# Nanobody substitutions against a Lactococcus bacteriocin immunity protein

Target, a bacteriocin immunity protein from Lactococcus: MMGEKQVFNKQKTNDFKDLEREVLSELKDIIENSVTTNFEKEKVSIAVDLIEKGVSLSNVLRRLQITFVGKTQSPALKIFNKKISHYLRESQIFGTAFMGSTTSL

Starting nanobody (VHH): EVQLVESGGGLVKPGGSLRLSCAASGFDLDLYSMAWFRQAPGKEREFVSKILLFGSTYYADSVKGRFTISRDNAKNSLYLQMNSLRAEDTAVYYCARMDVVRESGYIIWGQGTLVTVSS

The site combined a helical surface with a strand running from Val7 to Lys10. The target's helices presented acidic residues (Asp15, Asp18, Glu22, Glu90) among nonpolar and aromatic ones (Phe16, Leu19, Phe80, Tyr87, Phe94). Of the binder's three loops, CDR1 lay by target Lys83 and His86, CDR2 by Asp18 and Glu22, and CDR3 reached from the helices to the strand.

Numbering is sequential along each chain and follows no antibody scheme. All structures were modeled, and every binding outcome is a prediction drawn from them, not a measurement.

## 1. Phe54→Met/Val100→Ile

The Phe54→Met/Val100→Ile candidate ranked worse than the starting design. In CDR2, methionine kept the ring's partners, including target Phe80, Lys83 and Ile84. In CDR3, isoleucine rested against target Leu19, whereas valine had met Asp15. Either side chain may have fitted less well, but their effects could not be separated.

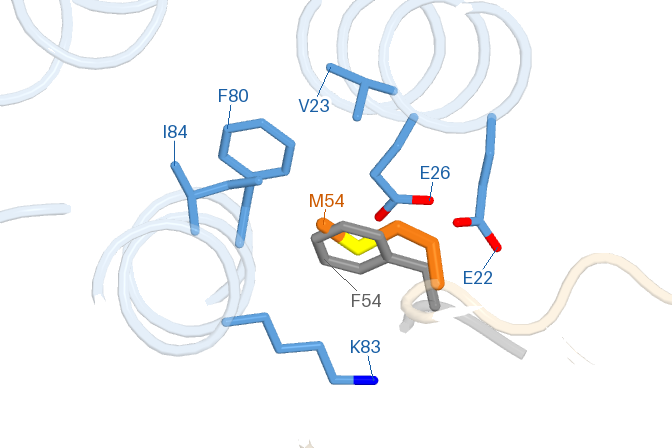
Phe54→Met near target Glu22, Phe80, Lys83 and Ile84, with the old side chain gray, the new one orange and target residues blue. Dashes in these pictures mark polar contacts in a single prediction; some don't hold up in repeat predictions, and the text doesn't count them.

## 2. Gly105→Asp

Gly105→Asp left predicted binding about the same, and the start remained the running best. This CDR3 glycine had only grazed target Val7, Phe8 and Lys12, and aspartate grazed Lys12 without forming a salt bridge. The binder shifted, its Lys50 settling against target Asp18 while its Ile107 left target Phe8.

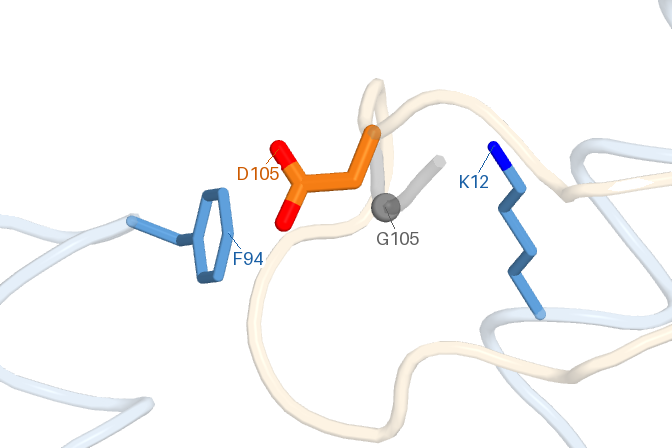
Gly105→Asp with target Lys12 and Phe94.

## 3. Ser56→Met/Met98→Ser

With Ser56→Met/Met98→Ser, computed binding held roughly level, and neither substitution was kept. In CDR2, Met56 lost serine's side-chain hydrogen bond to target Glu22 but retained the backbone one. In CDR3, Ser98 exchanged packing against target Gln11 for a hydrogen bond to Asp15. The gain and losses may have offset each other.

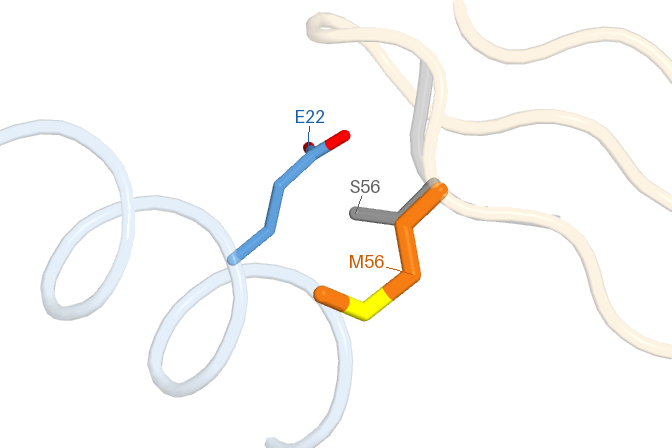
Ser56→Met beside target Glu22.

## 4. Lys50→Ser/Tyr58→Phe

Lys50→Ser/Tyr58→Phe, both in CDR2, was predicted to destabilize the complex. Lys50 had formed salt bridges with target Asp15 and Asp18, which a short, neutral serine could not replace. Phe58 still lay against target Asp18, but the binder moved and its Leu52 lost contact with target Glu22. The missing positive charge was the likelier cause, although it was not tested alone.

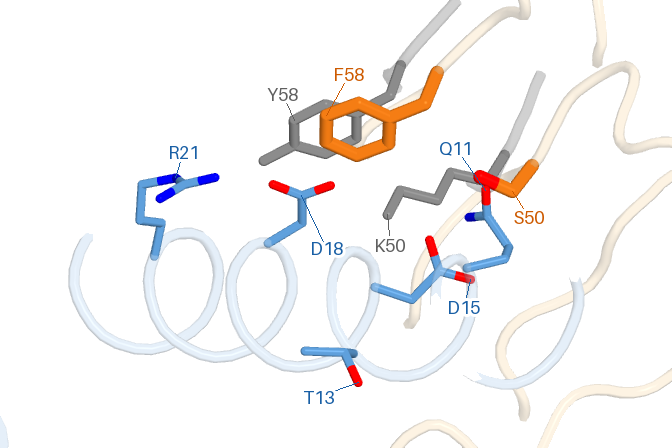
Lys50→Ser/Tyr58→Phe with target Gln11, Asp15, Asp18 and Arg21.

## 5. Ser104→His

Ser104→His ranked about level with the start and was set aside. The CDR3 serine had no consistent partner, and the larger histidine only brushed target Val7. New packing elsewhere, of binder Lys50 with target Asp18 and binder Trp109 with target Glu4, brought no evident advantage.

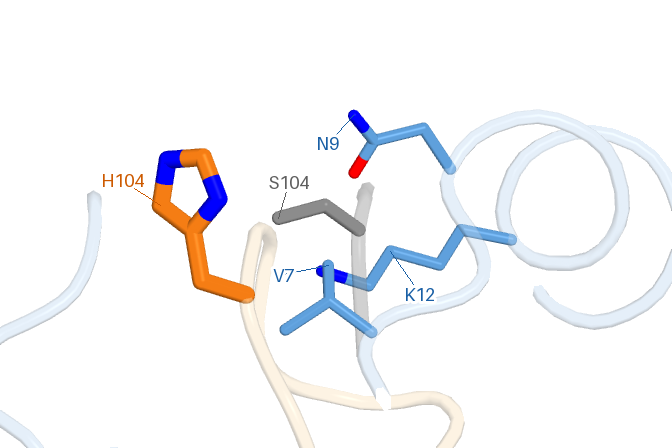
Ser104→His near target Val7, Asn9 and Lys12.

## 6. Leu31→Asp/Ser104→Gly

Predicted binding was stronger with Leu31→Asp/Ser104→Gly, which became the running best. In CDR1, leucine had leaned on target Lys83 and His86, while aspartate kept only His86. Gly104 lightly touched target Lys12, and binder Val101 gained contact with target Phe94.

A carboxylate may have suited the neighborhood of target Lys83, though it made no salt bridge, or glycine may have eased a bend in CDR3. The contacts did not settle which mattered.

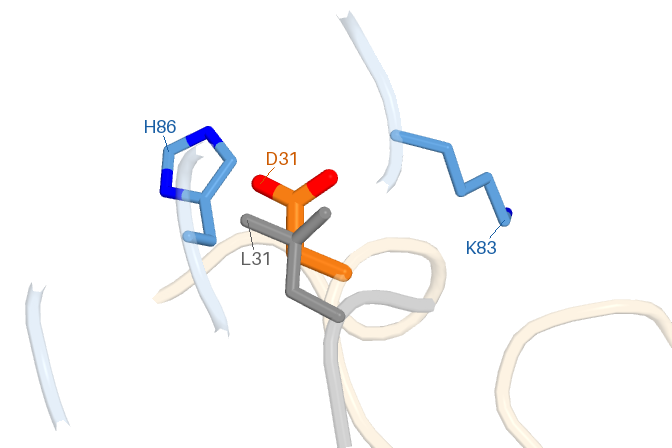
Leu31→Asp beside target Lys83 and His86.

## 7. Tyr58→Asp/Arg102→Leu

Computed binding went down sharply with Tyr58→Asp/Arg102→Leu. At binder position 58, a ring that had rested against target Asp18 gave way to a negative charge close to that same acid. In CDR3, Leu102 packed against target Phe16, which arginine had scarcely reached. Repulsion and loss of the ring plausibly outweighed this nonpolar contact, but neither substitution was isolated.

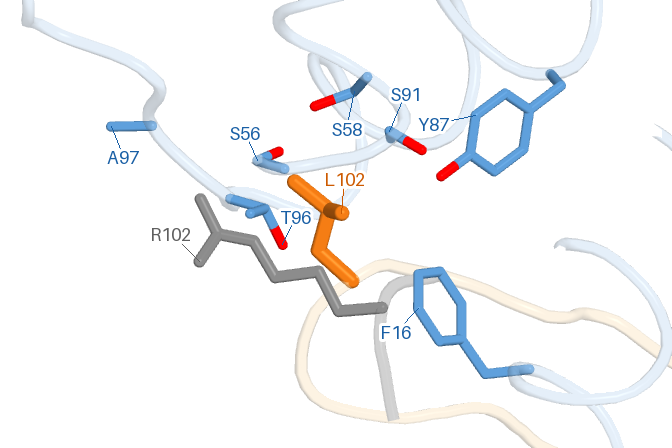
Arg102→Leu with target Phe16, Tyr87 and Ser91.

## 8. Val101→Leu/Gly105→Ser

Val101→Leu/Gly105→Ser was predicted to stabilize the complex, and both substitutions joined the running best. Leu101 met target Ser91 and Phe94, as valine had. Ser105 formed a backbone-to-backbone hydrogen bond with target Asn9, where glycine had merely skimmed Lys5 and Gln6. Binder Asp99 also came against target Glu90, and binder Tyr106 left target Lys5. The new hydrogen bond may have helped fasten CDR3 along the target strand.

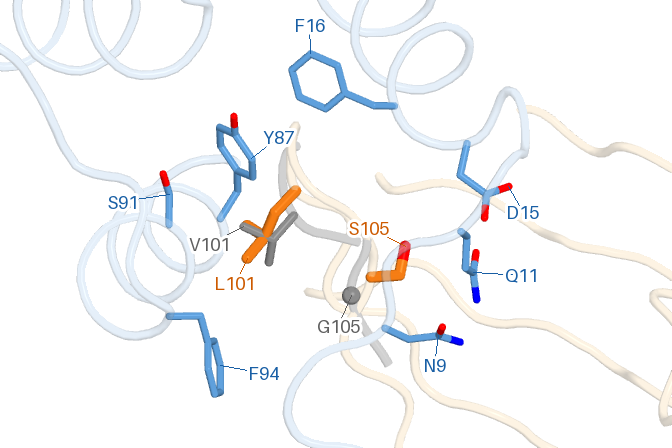
Val101→Leu/Gly105→Ser with target Asn9, Tyr87, Ser91 and Phe94.

## 9. Ser105→Asp

On its own, Ser105→Asp ranked worse than the running best. The backbone bond to target Asn9 disappeared, leaving a glancing contact with Val7. The binder shifted, and its Val100 moved from target Asp15 and Phe16 to Tyr87. Because the lost bond belonged to the main chain, serine probably acted by favoring a suitable loop shape. This would explain why aspartate was tolerated in candidate 2, where there was no such bond to lose.

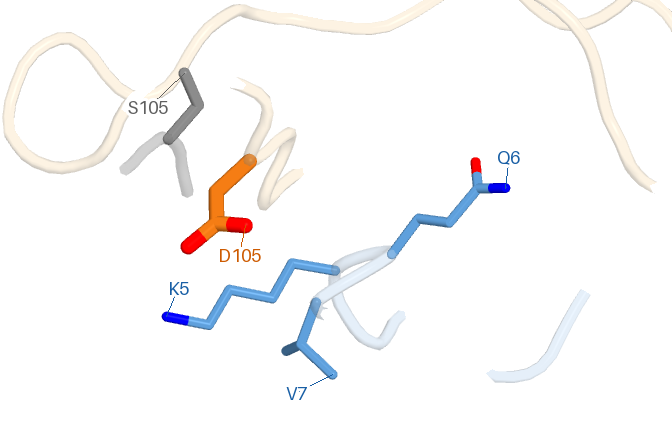
Ser105→Asp near target Lys5, Gln6 and Val7, with the old binder superimposed on the new pose.

## 10. Leu53→His/Ile107→Val

Leu53→His/Ile107→Val gave weaker predicted binding. In CDR2, histidine preserved the contact with target Leu19 and the backbone hydrogen bonds to Glu22 and Lys83. In CDR3, the backbone partner of position 107 changed from target Gln6 to Val7. A polar ring may be a poorer neighbor for target Leu19, but the contacts offered no clear explanation.

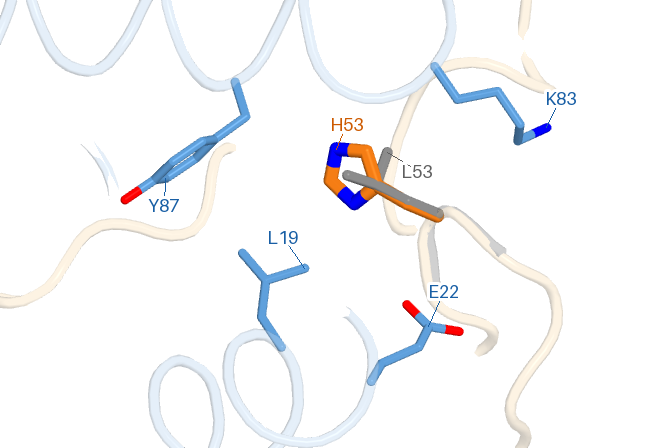
Leu53→His among target Leu19, Glu22, Lys83 and Tyr87.

## 11. Tyr106→Phe

Tyr106→Phe made little difference to computed binding, so tyrosine stayed. This CDR3 residue had contacted target Val7, Phe8 and Phe94, whereas phenylalanine retained only Phe94. The hydroxyl and the side chain's strand contacts therefore seemed dispensable.

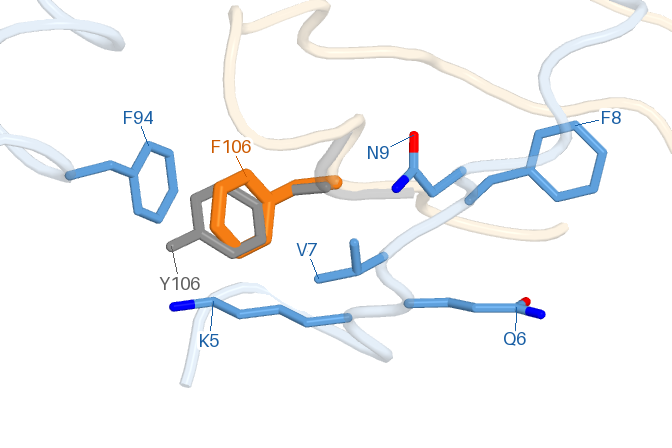
Tyr106→Phe with target Val7, Phe8 and Phe94.

## 12. Asp99→Leu

Computed binding went up with Asp99→Leu, making it the new running best. Aspartate had placed a negative charge in CDR3 next to target Glu90. Leucine kept contact with that glutamate and also reached the rings of target Tyr87 and Phe94, while binder Leu53 gained contact with target Tyr87. The benefit belonged to this single substitution, and probably came from both relieving repulsion and burying nonpolar surface.

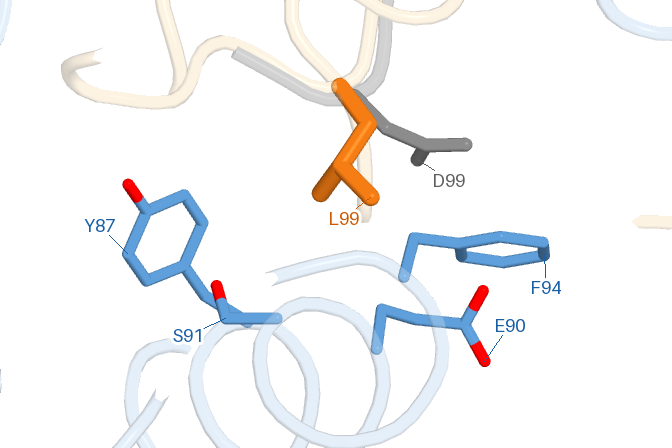
Asp99→Leu with target Tyr87, Glu90, Ser91 and Phe94.

## 13. Leu101→Val

The reversion Leu101→Val ranked about the same, and leucine was retained. Leucine had by now settled against target Tyr87 and Ser91, which the shorter valine hardly reached. That this cost so little pointed to Ser105 as the main contributor in candidate 8, although the loop had since acquired Leu99.

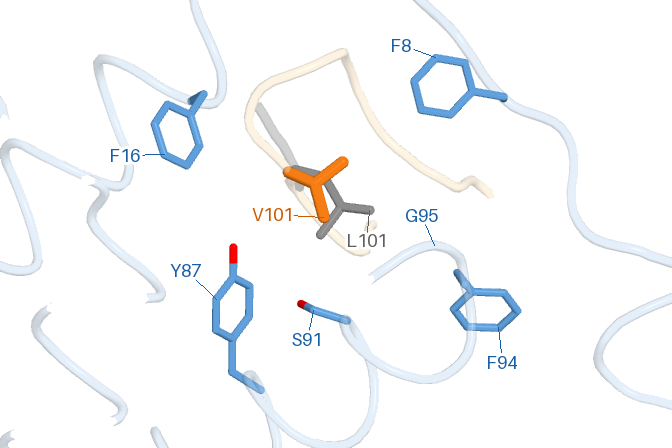
Leu101→Val near target Phe8, Phe16, Tyr87 and Ser91.

## 14. Val100→Gly/Ser105→Asp

Predicted binding was far weaker with Val100→Gly/Ser105→Asp. Val100 had nestled against target Asp15, Phe16 and Leu19, with a backbone hydrogen bond to Tyr87, while binder Ser105 had paired with target Asn9. Neither replacement kept a lasting contact. The binder shifted, and its Tyr106 lost a hydrogen bond to the backbone of target Phe94. The drop exceeded that for Ser105→Asp alone on an earlier running best, suggesting that removing valine carried its own cost.

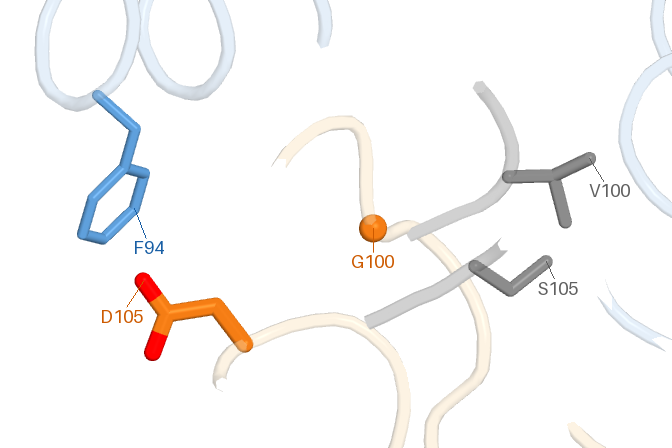
Val100→Gly/Ser105→Asp with target Phe94, the old binder overlaid on the new pose.

## 15. Val100→Ala/Ser105→Gly

Val100→Ala/Ser105→Gly was predicted to destabilize the complex. Alanine kept contact with target Asp15 and the backbone bond to Tyr87, but no longer reached Phe16 or Leu19. Glycine lost the pairing with target Asn9, and the binder again moved. Alanine's partial hold may explain why the loss was milder than in candidate 14, though position 105 also differed.

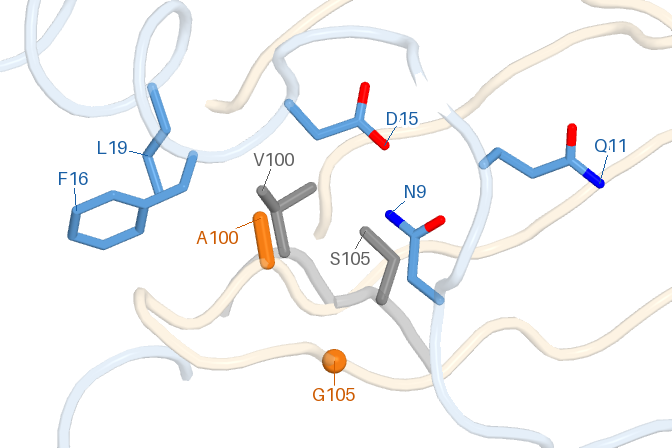
Val100→Ala/Ser105→Gly with target Asn9, Asp15, Phe16 and Leu19.

## 16. Ile108→Leu

Ile108→Leu left the ranking essentially unchanged and was not carried forward. At the end of CDR3, isoleucine had touched target Gln6, and leucine reached Lys5 as well. These polar loop residues apparently had little preference between the isomers.

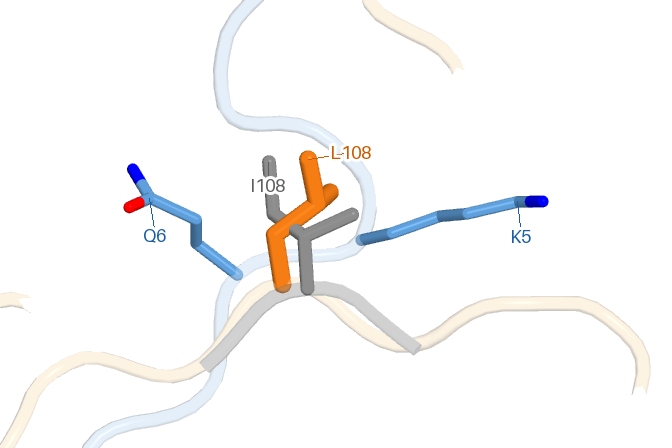
Ile108→Leu beside target Lys5 and Gln6.

## 17. Tyr106→Glu

After Tyr106→Glu, predicted binding was much the same, and the running best stood. Glutamate stayed against target Phe94 but lost tyrosine's hydrogen bond to that residue's backbone, along with its contacts to target Gln6 and Phe8. As in candidate 11, a side chain that looked well connected could be replaced at little predicted cost.

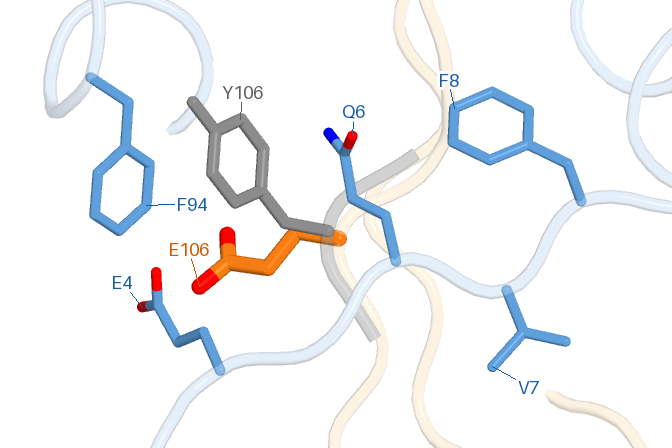
Tyr106→Glu with target Gln6, Phe8 and Phe94.

## The final design

The best design overall was candidate 12: EVQLVESGGGLVKPGGSLRLSCAASGFDLDDYSMAWFRQAPGKEREFVSKILLFGSTYYADSVKGRFTISRDNAKNSLYLQMNSLRAEDTAVYYCARMLVLREGSYIIWGQGTLVTVSS

It carried Leu31→Asp/Asp99→Leu/Val101→Leu/Ser104→Gly/Gly105→Ser and ranked far better than the start. Its interface was predicted with confidence.

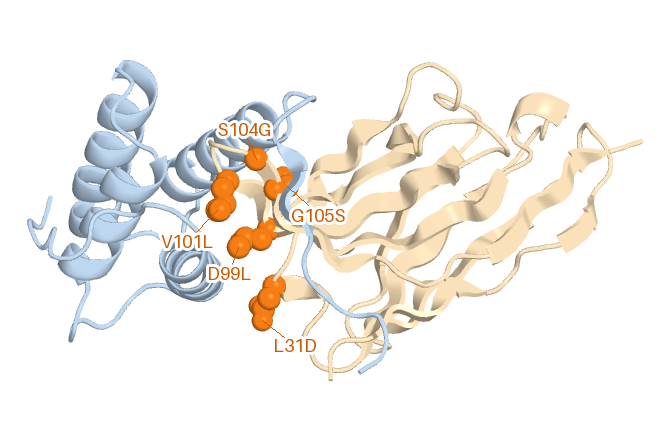
The final complex, with the target pale blue, the binder pale orange and side chains that differ from the start as orange spheres.

## What the predictions favored

The clearest preferences lay in CDR3. At binder position 99, the predictions favored nonpolar leucine over an acid, facing target Tyr87, Glu90 and Phe94. At 105 they favored serine, the only residue tried there that paired with the backbone of target Asn9. Valine at 100 covered target Asp15, Phe16 and Leu19, and larger or smaller replacements ranked worse, though always alongside another substitution. Binder positions 101, 104, 106 and 108 tolerated the single substitutions tried.

On the helices, the favored design set positive Lys50 against target Asp15 and Asp18, aromatic Tyr58 against target Asp18, aliphatic Leu53 against target Leu19, and aromatic Phe54 against target Phe80 and Ile84. Its CDR2 backbone hydrogen-bonded to target Glu22, and its Asp31 lay beside target His86. Support for these side chains came only from paired substitutions.

The predictions thus argued against placing acids beside target Asp18 or Glu90, removing the binder's charge at 50, shrinking its side chain at 100, or disturbing the backbone pairing between CDR3 and the target strand.